Our target was a DUF3781 domain-containing protein from Bacillota: MSKQSVILELIRTHICYTPRVFQRINKKLAVNLSEVEIKDLVNHILIQPDEIKRCGKNYYIRSRKARIELTVNAGNYRLITASKYTEVDGF

We began with this antibody Fv, numbered sequentially along each chain: VH: QVQLQQSGPRLVRPSQTLSLTCAISGDSISNDNVDWNWIRQSPSRGLEWLGYTYYSSKWHNDYAVSVKSRITVNPDTSRNQFTLQLNSVTPEDTALYYCARETILLYFDYWGQGTLVTVSS VL: QSALTQPASVSGSPGQSITISCTGTSSDVKQLDDVSWYQQHPDKAPKVLLYYFNRRRSGVSSRFSGSKSGNTASLTISGLQAEDQADYHCSSLDSNQQTVFGGGTKLTVL

Folding the sequences together gives this model.
């Protein structure tokens, strides 16, 4: 297993949510998803993300398909937020 | 409540340009977490995705390979609508045309009423 | 030629279960993690039933369920009812992140 595959598996198996994160995600993404739908979106992104990067105390996980970046605490795997991600390509 | 209302001509002659408009109510065309799509349906081809426009810092487009040389999808923020232009049509472009909103969950949740366009001389 | 293949028609009697397949026929549509299923009644736009191959849209009956195995996604309708008579379409993203639809399946309830 690659180092990124191990990290991804840890995130997938341990990711957790606080009640407030669902409202924050809906606000940040300007959507009106249920808790189940937000978990479905997050789990789908974690199947095959395009990039996982650790910066400080957080993992940043990007999906080009969903155009979303997830922020997950690397110590306790709490989902912190989800925000818009746009690839910068100049065109 | 999001609603998509289509308008445009129903008869187009071969070699001309097919133009359709989709007006949006209950959402903004600049909503950067959805994509604004055109899809057509015919008995011989079923549902066929044609292309989309979406806003993310700027306007972006993508088009199906089969029509890429002939298609343009344009947003109009002042009227909260988007258009389909399909150039150089042939009878094979005869179809029921839909506009549709695509969610971040990657499905089409709101569709226009459909416009049956006949390409015939 | 769609990159997703569905049977042209299926039929069943009220109360039975039926399954509609959606098979990826090219290297571009093999994973099927993002398959959606749509129901379309005559003269109406399609309505989404499932997304992410097996997740039900809110308000959709539990009689509709989804699965996948290999390069085939399946929609199963249990306890068939007369109102289930419709066309059914699958969709997926290809390797270029463009939407591809199956050819559609006409379900007849006998």
């Amino acid at each position: 297993m690659s180092k990124q595959s191990v990290i991804l598996e840890l995130i997938r198996t341990h990711i957790c949510y606080t009640p407030r994160v669902f409202q924050r995600i809906n606000k940040k993404l300007a959507v009106n998803l249920s808790e189940v739908e937000i978990k479905d979106l997050v789990n789908h992104i974690l199947i095959q993300p395009d990039e996982i990067k650790r910066c400080g105390k957080n993992y940043y996980i990007r999906s080009r398909k969903a155009r979303i970046e997830l922020t997950v605490n690397a110590g306790n795997y709490r989902l912190i937020t989800a925000s818009k991600y746009t690839e910068v390509d100049g065109f | 409540q999001v609603q998509l209302q289509q308008s445009g001509p129903r008869l187009v002659r071969p070699s001309q340009t097919l133009s359709l408009t989709c007006a949006i109510s209950g959402d903004s065309i600049s909503n950067d977490n959805v994509d604004w799509n055109w899809i057509r349906q015919s008995p011989s081809r079923g549902l066929e995705w044609l292309g989309y426009t979406y806003y993310s810092s700027k306007w972006h487009n993508d088009y199906a390979v089969s029509v890429k040389s002939r298609i343009t999808v344009n947003p109009d923020t002042s009227r909260n609508q988007f258009t389909l232009q399909l150039n150089s049509v042939t009878p094979e472009d005869t179809a029921l045309y839909y506009c549709a909103r695509e969610t971040i969950l990657l499905y089409f949740d709101y569709w226009g009423q459909g416009t049956l366009v006949t390409v015939s001389s | 030629q769609s990159a997703l293949t569905q049977p042209a028609s299926v039929s069943g009697s009220p109360g039975q279960s039926i399954t509609i397949s959606c098979t990826g026929t090219s290297s571009d549509v093999k994973q099927l993690d993002d398959v959606s299923w749509y129901q379309q009644h005559p003269d109406k736009a399609p309505k989404v039933l499932l997304y992410y191959f097996n997740r039900r849209r809110s308000g959709v009956s539990s009689r509709f369920s989804g699965s996948k195995s290999g390069n085939t996604a399946s929609l199963t309708i249990s306890g068939l009812q007369a109102e289930d008579q419709a066309d059914y379409h699958c969709s997926s993203l290809d390797s270029n992140q463009q939407t591809v639809f199956g050819g559609g399946t006409k379900l007849t309830v006998l």

Every structure and binding outcome here was computed, with no measured affinity behind it.

## Mutant 1

Heavy Asp32Trp + light Tyr52Lys was predicted to impair binding severely. The backbone of heavy Asp32 had hydrogen-bonded to target Lys84, while light Tyr52 had rested against target Asp40, Leu41 and His44. The mutant could not be placed reliably, and this pairing could not tell us which mutation was responsible.

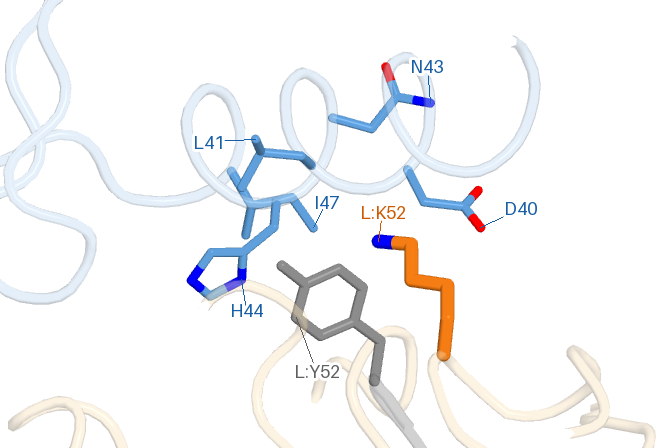
Light Tyr52Lys near target Asp40, Leu41 and His44, with the old side chain gray, the new one orange and target residues blue. The close-ups each come from a single predicted structure, whose polar contacts are dashed; the description keeps to bonds found in a majority of the models.

## Mutant 2

Heavy His60Tyr left predicted binding about the same. Neither ring made a consistent target contact from this CDR-H2 position, so the starting design remained our baseline.

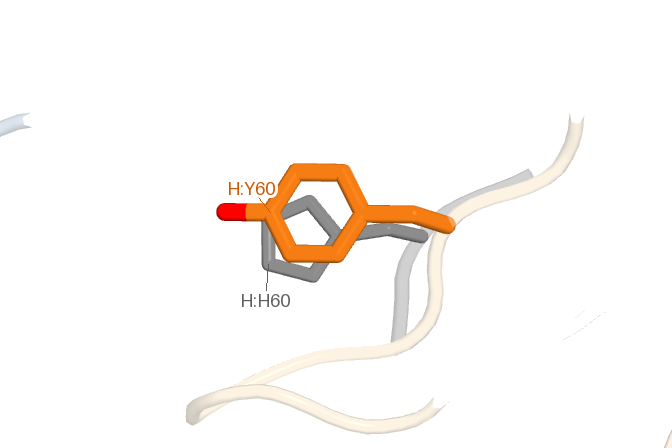
Heavy His60Tyr, with no target residue near enough to draw.

## Mutant 3

Light Leu93Glu brought a large predicted loss. This CDR-L3 leucine had lain against target Lys65. Glutamate might seem a natural partner for lysine, but no dependable pose emerged. Perhaps the position faced the lysine's hydrocarbon stem, which would suit leucine better.

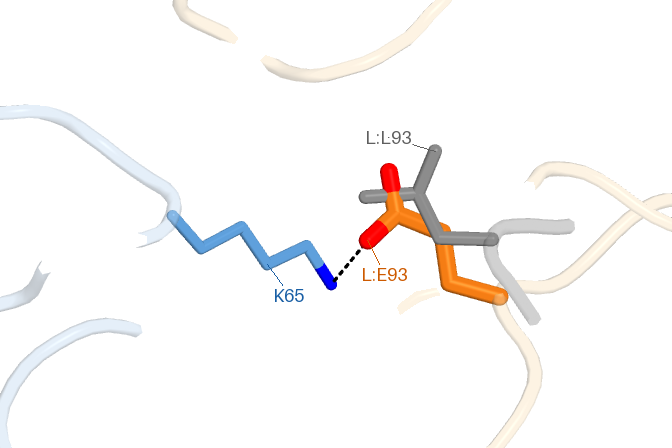
Light Leu93Glu beside target Lys65.

## Mutant 4

Light Tyr52Lys alone was predicted to weaken binding sharply, so it needed no help from the heavy mutation in mutant 1. The pose was again uncertain. A flexible, charged chain probably could not replace the broad CDR-L2 ring lying on the target helix at Asp40, Leu41 and His44.

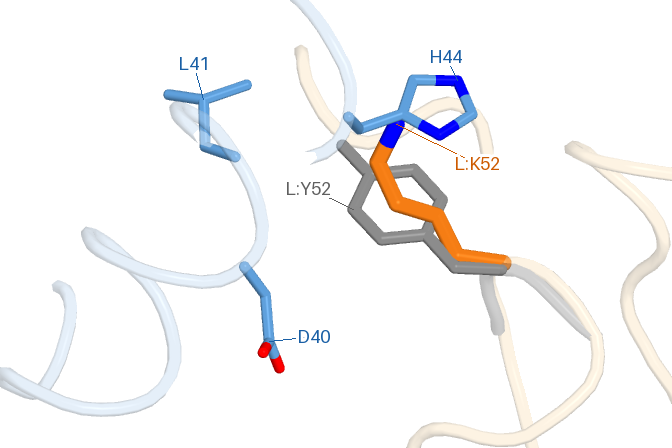
Light Tyr52Lys laid onto the earlier pose, with target Asp40, Leu41 and His44.

## Mutant 5

Light Tyr52Arg was expected to reduce affinity greatly, and it yielded no trustworthy pose. Two positive side chains had now fared badly despite the nearby target Asp40, suggesting that aromatic packing mattered more here than complementary charge.

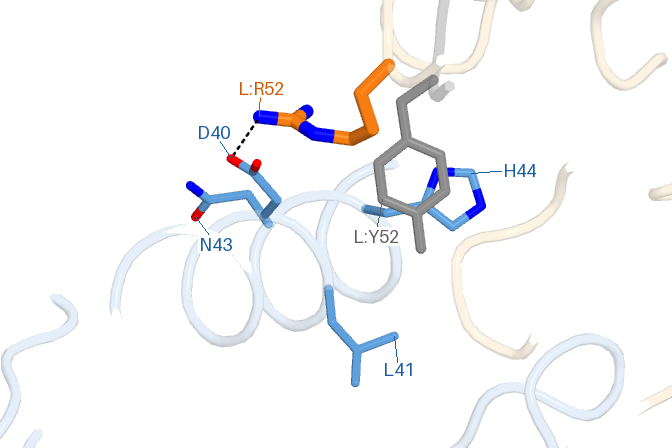
Light Tyr52Arg with target Asp40, Leu41, Asn43 and His44.

## Mutant 6

With heavy Tyr54Trp, expected affinity hardly moved. Both CDR-H2 rings leaned on target Arg67, and the larger one apparently added nothing useful. The baseline kept its tyrosine.

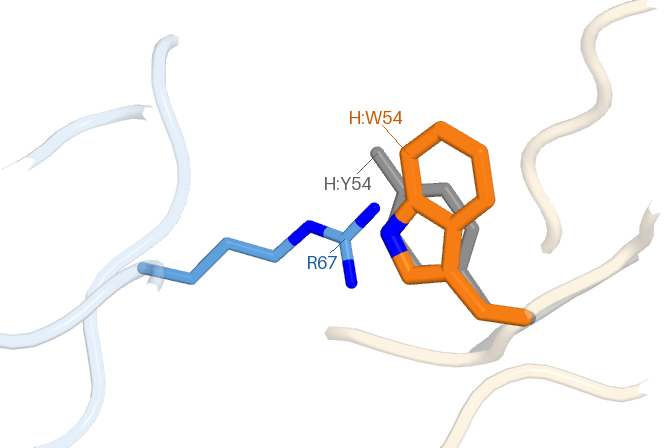
Heavy Tyr54Trp beside target Arg67.

## Mutant 7

Heavy Tyr54Glu was predicted to destabilize the complex badly. An acid replaced the ring that had met target Arg67. A salt bridge was conceivable, but the pose was too uncertain to show what happened.

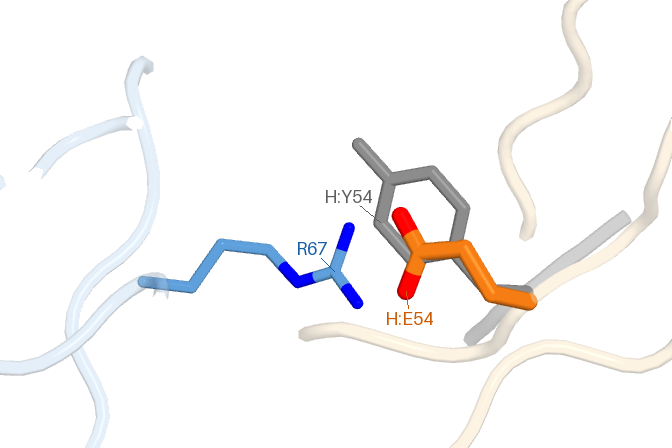
Heavy Tyr54Glu with target Arg67.

## Mutant 8

Heavy Asp35His + light Gln97Asn gave a large predicted gain and became the baseline. In CDR-H1, heavy Asp35 had formed a salt bridge with target Arg67, which histidine only grazed. Light residue 97 stayed against target Lys65. Elsewhere, the heavy Asp32 backbone gained a hydrogen bond to target Arg67, and heavy Ser56 settled against target Thr86. Giving up the salt bridge may have allowed a better fit, though neither mutation could be credited alone.

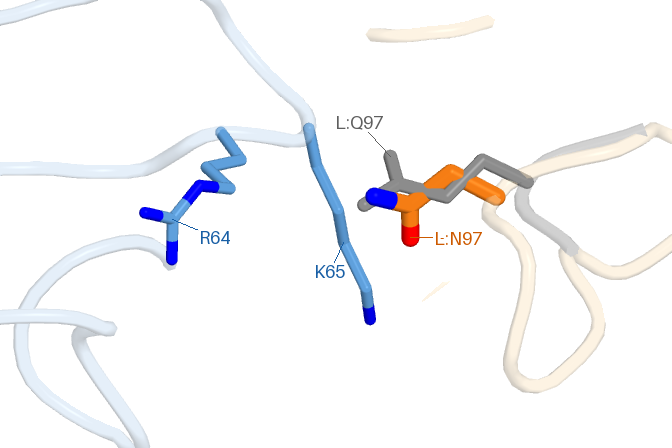
Light Gln97Asn near target Arg64 and Lys65.

## Mutant 9

Heavy Tyr54Gln was predicted to improve binding and was carried forward. Where tyrosine had leaned on target Arg67, glutamine hydrogen-bonded to the backbone of target Lys65, and the pose shifted. Heavy His35 now bonded to that backbone too, and heavy Asn33 to target Lys84, while the heavy Asp32 bond to target Arg67 and the heavy Ser56 contacts with target Thr86 disappeared. A neutral amide can donate hydrogen bonds, which may explain its advantage over glutamate, although the baselines differed.

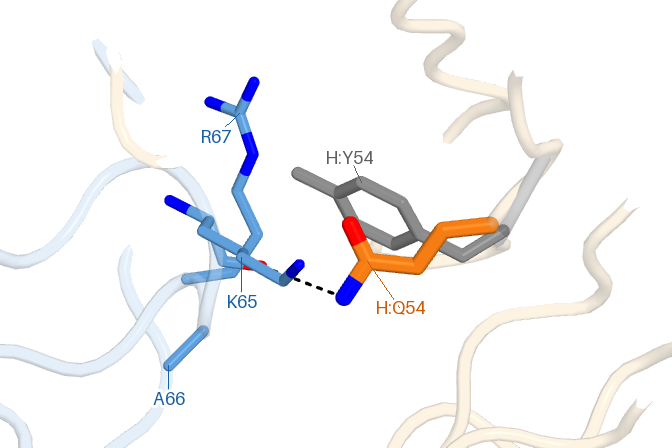
Heavy Tyr54Gln, with the old binder laid onto the new pose, near target Lys65, Ala66 and Arg67.

## Mutant 10

Light Arg55Tyr produced a steep predicted loss. This CDR-L2 arginine had touched target Val36 and formed a salt bridge with target Asp40. Tyrosine could not supply that charge, a plausible cause, though the mutant had no reliable pose to inspect.

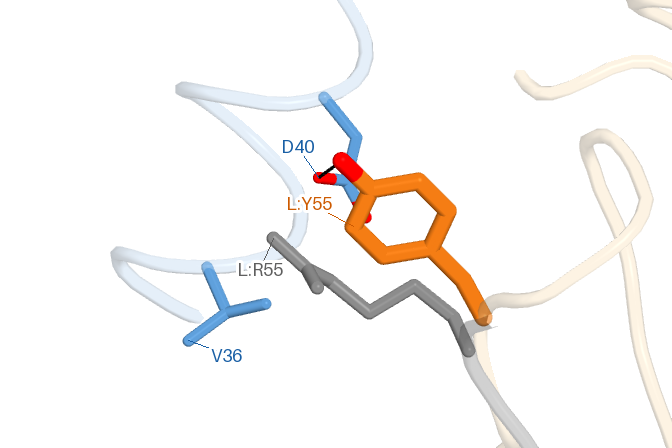
Light Arg55Tyr with target Val36 and Asp40.

## Mutant 11

The reversal light Asn97Gln made little predicted difference, so asparagine stayed. In the shifted pose it had hydrogen-bonded to the side chain and backbone of target Gln48, whereas glutamine lay against target Lys65. This hinted that heavy Asp35His had mattered more in mutant 8, although the background had since changed.

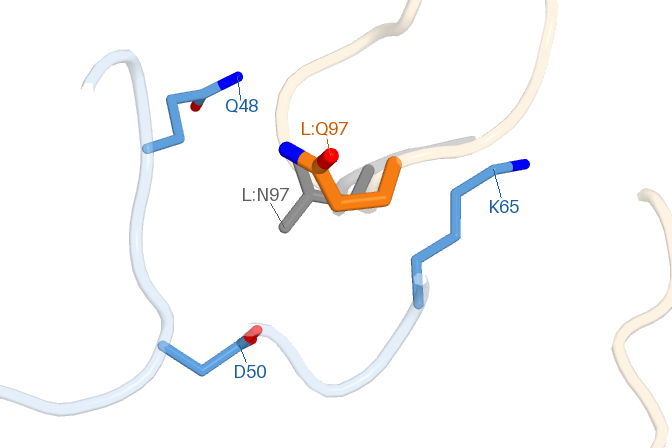
Light Asn97Gln among target Gln48, Asp50 and Lys65.

## Mutant 12

Heavy His35Trp + heavy His60Glu was predicted to weaken binding greatly. Tryptophan touched target Lys65 and Ala66 but lacked histidine's bond to the Lys65 backbone, and heavy Gln54 lost its own. Heavy His60, which by now bonded to target Arg67, gave way to an acid near target Glu87. Bulk, charge repulsion or both may have outweighed new light-chain contacts with the target helix.

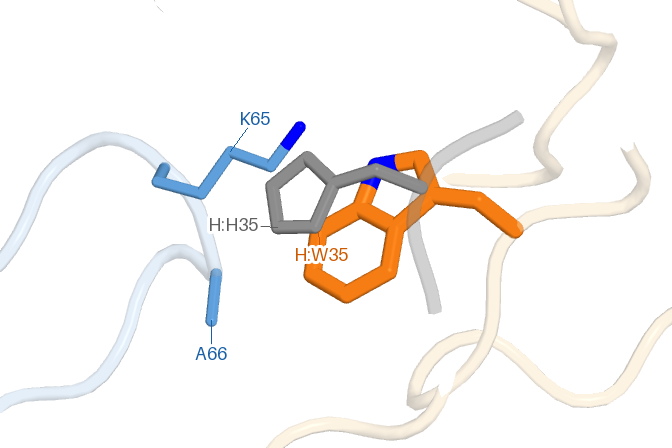
Heavy His35Trp beside target Lys65 and Ala66.

## Mutant 13

Light Ser95Leu was essentially neutral for predicted binding and was not kept. Both residues merely brushed target Gln48, so the extra hydrophobic surface apparently found little to cover.

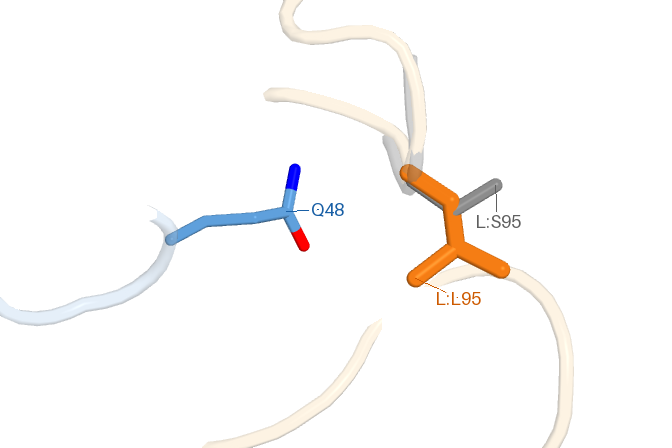
Light Ser95Leu near target Gln48.

## Mutant 14

Heavy Asn33Gln + heavy Tyr52Glu was expected to reduce affinity substantially. Heavy Asn33 had hydrogen-bonded to the target's Leu29 backbone and Lys84; the longer glutamine made neither bond. Heavy residue 52 scarcely reached target Lys65 in either form. Heavy Asp32 traded its backbone bond to target Lys84 for a salt bridge, and heavy His35 lost hold of target Lys65. The broken hydrogen bonds offered a likely explanation without singling out either mutation.

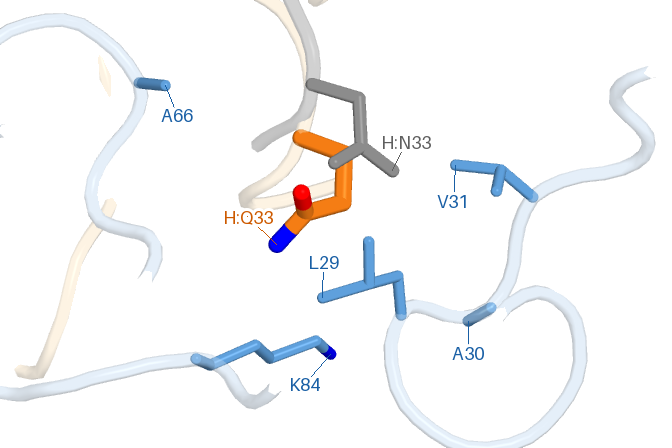
Heavy Asn33Gln with target Leu29, Val31 and Lys84.

## Mutant 15

Heavy Ser56Glu was predicted to impair binding strongly. Glutamate kept serine's contact with target Arg67 and added a salt bridge, and light Asp34 gained another with target Lys65. However, heavy His35 and Gln54 both lost their bonds to the Lys65 backbone. Those bonds seemed to be worth more than the new charge pairs.

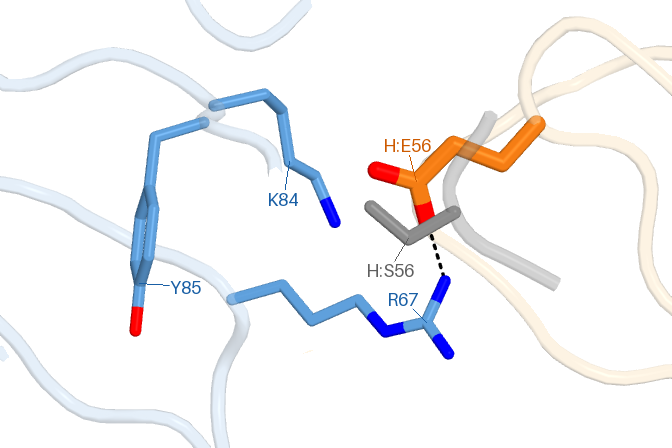
Heavy Ser56Glu near target Arg67, Lys84 and Tyr85.

## Mutant 16

Heavy His60Tyr was predicted to strengthen binding, and it joined the baseline. Like histidine, tyrosine lay against target Arg67 and hydrogen-bonded to it. Meanwhile, light Leu93 gained contact with target Lys65, and the light Ser95 backbone bonded to target Gln48. The same mutation had been neutral in mutant 2, probably because this position had not yet engaged the target.

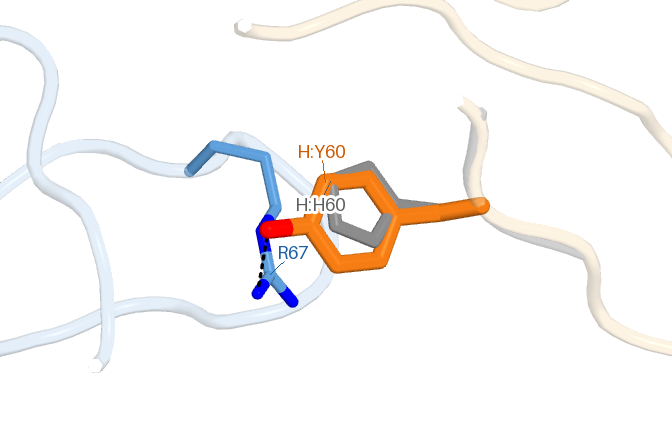
Heavy His60Tyr beside target Arg67.

## Mutant 17

Heavy Asn33Glu led to a large predicted loss. Asparagine had nestled against target Val31 while bonding to the target's Leu29 backbone and Lys84. No convincing pose emerged for glutamate, which was perhaps too long and could not donate a hydrogen bond.

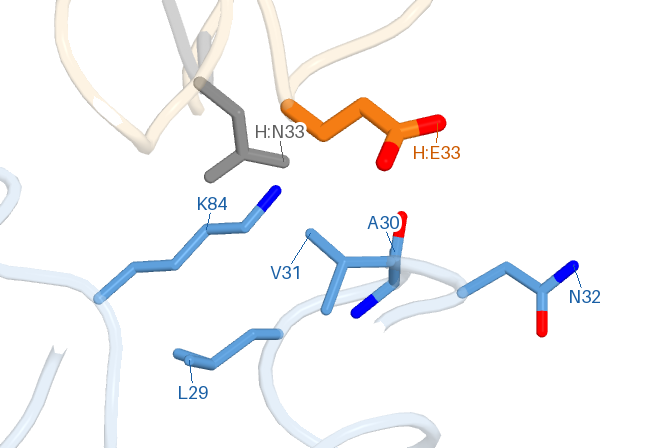
Heavy Asn33Glu near target Leu29, Val31 and Lys84.

## What the predictions favored

The best design carried heavy Asp35His + heavy Tyr54Gln + heavy His60Tyr + light Gln97Asn. Its interface was modelled with confidence, and it represented a large predicted gain over the start.

Its sequence was: VH: QVQLQQSGPRLVRPSQTLSLTCAISGDSISNDNVHWNWIRQSPSRGLEWLGYTQYSSKWYNDYAVSVKSRITVNPDTSRNQFTLQLNSVTPEDTALYYCARETILLYFDYWGQGTLVTVSS VL: QSALTQPASVSGSPGQSITISCTGTSSDVKQLDDVSWYQQHPDKAPKVLLYYFNRRRSGVSSRFSGSKSGNTASLTISGLQAEDQADYHCSSLDSNNQTVFGGGTKLTVL

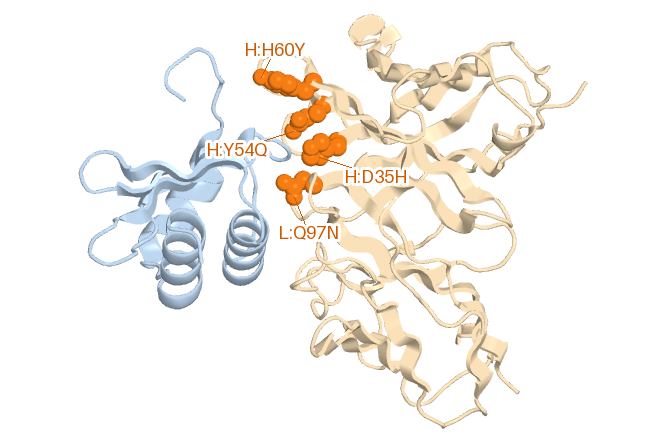
The final complex, with the target pale blue, the binder pale orange and the changed side chains as orange spheres.

Along the target helix bearing Asp40, Leu41 and His44, the predictions favored an aromatic ring at light 52 and a positive arginine at light 55. Hydrophobic heavy Ile104, Leu105 and Leu106 also covered this helix, though they were never varied.

Around target Lys65 and Arg67, they favored neutral hydrogen-bonding side chains: histidine at heavy 35, glutamine at heavy 54 and tyrosine at heavy 60, supported by nonpolar light Leu93. A short amide at heavy 33 suited target Leu29 and Lys84, while light 95 and 97, near target Gln48, tolerated the changes tried.

The predictions argued against positive replacements for light Tyr52, and against adding acids simply because a target lysine or arginine lay nearby. The existing heavy Glu102 did pair with target Lys65, yet every mutant that introduced a glutamate suffered a large predicted loss. Preserving close packing and hydrogen bonds to the target's backbone appeared to matter more than adding salt bridges.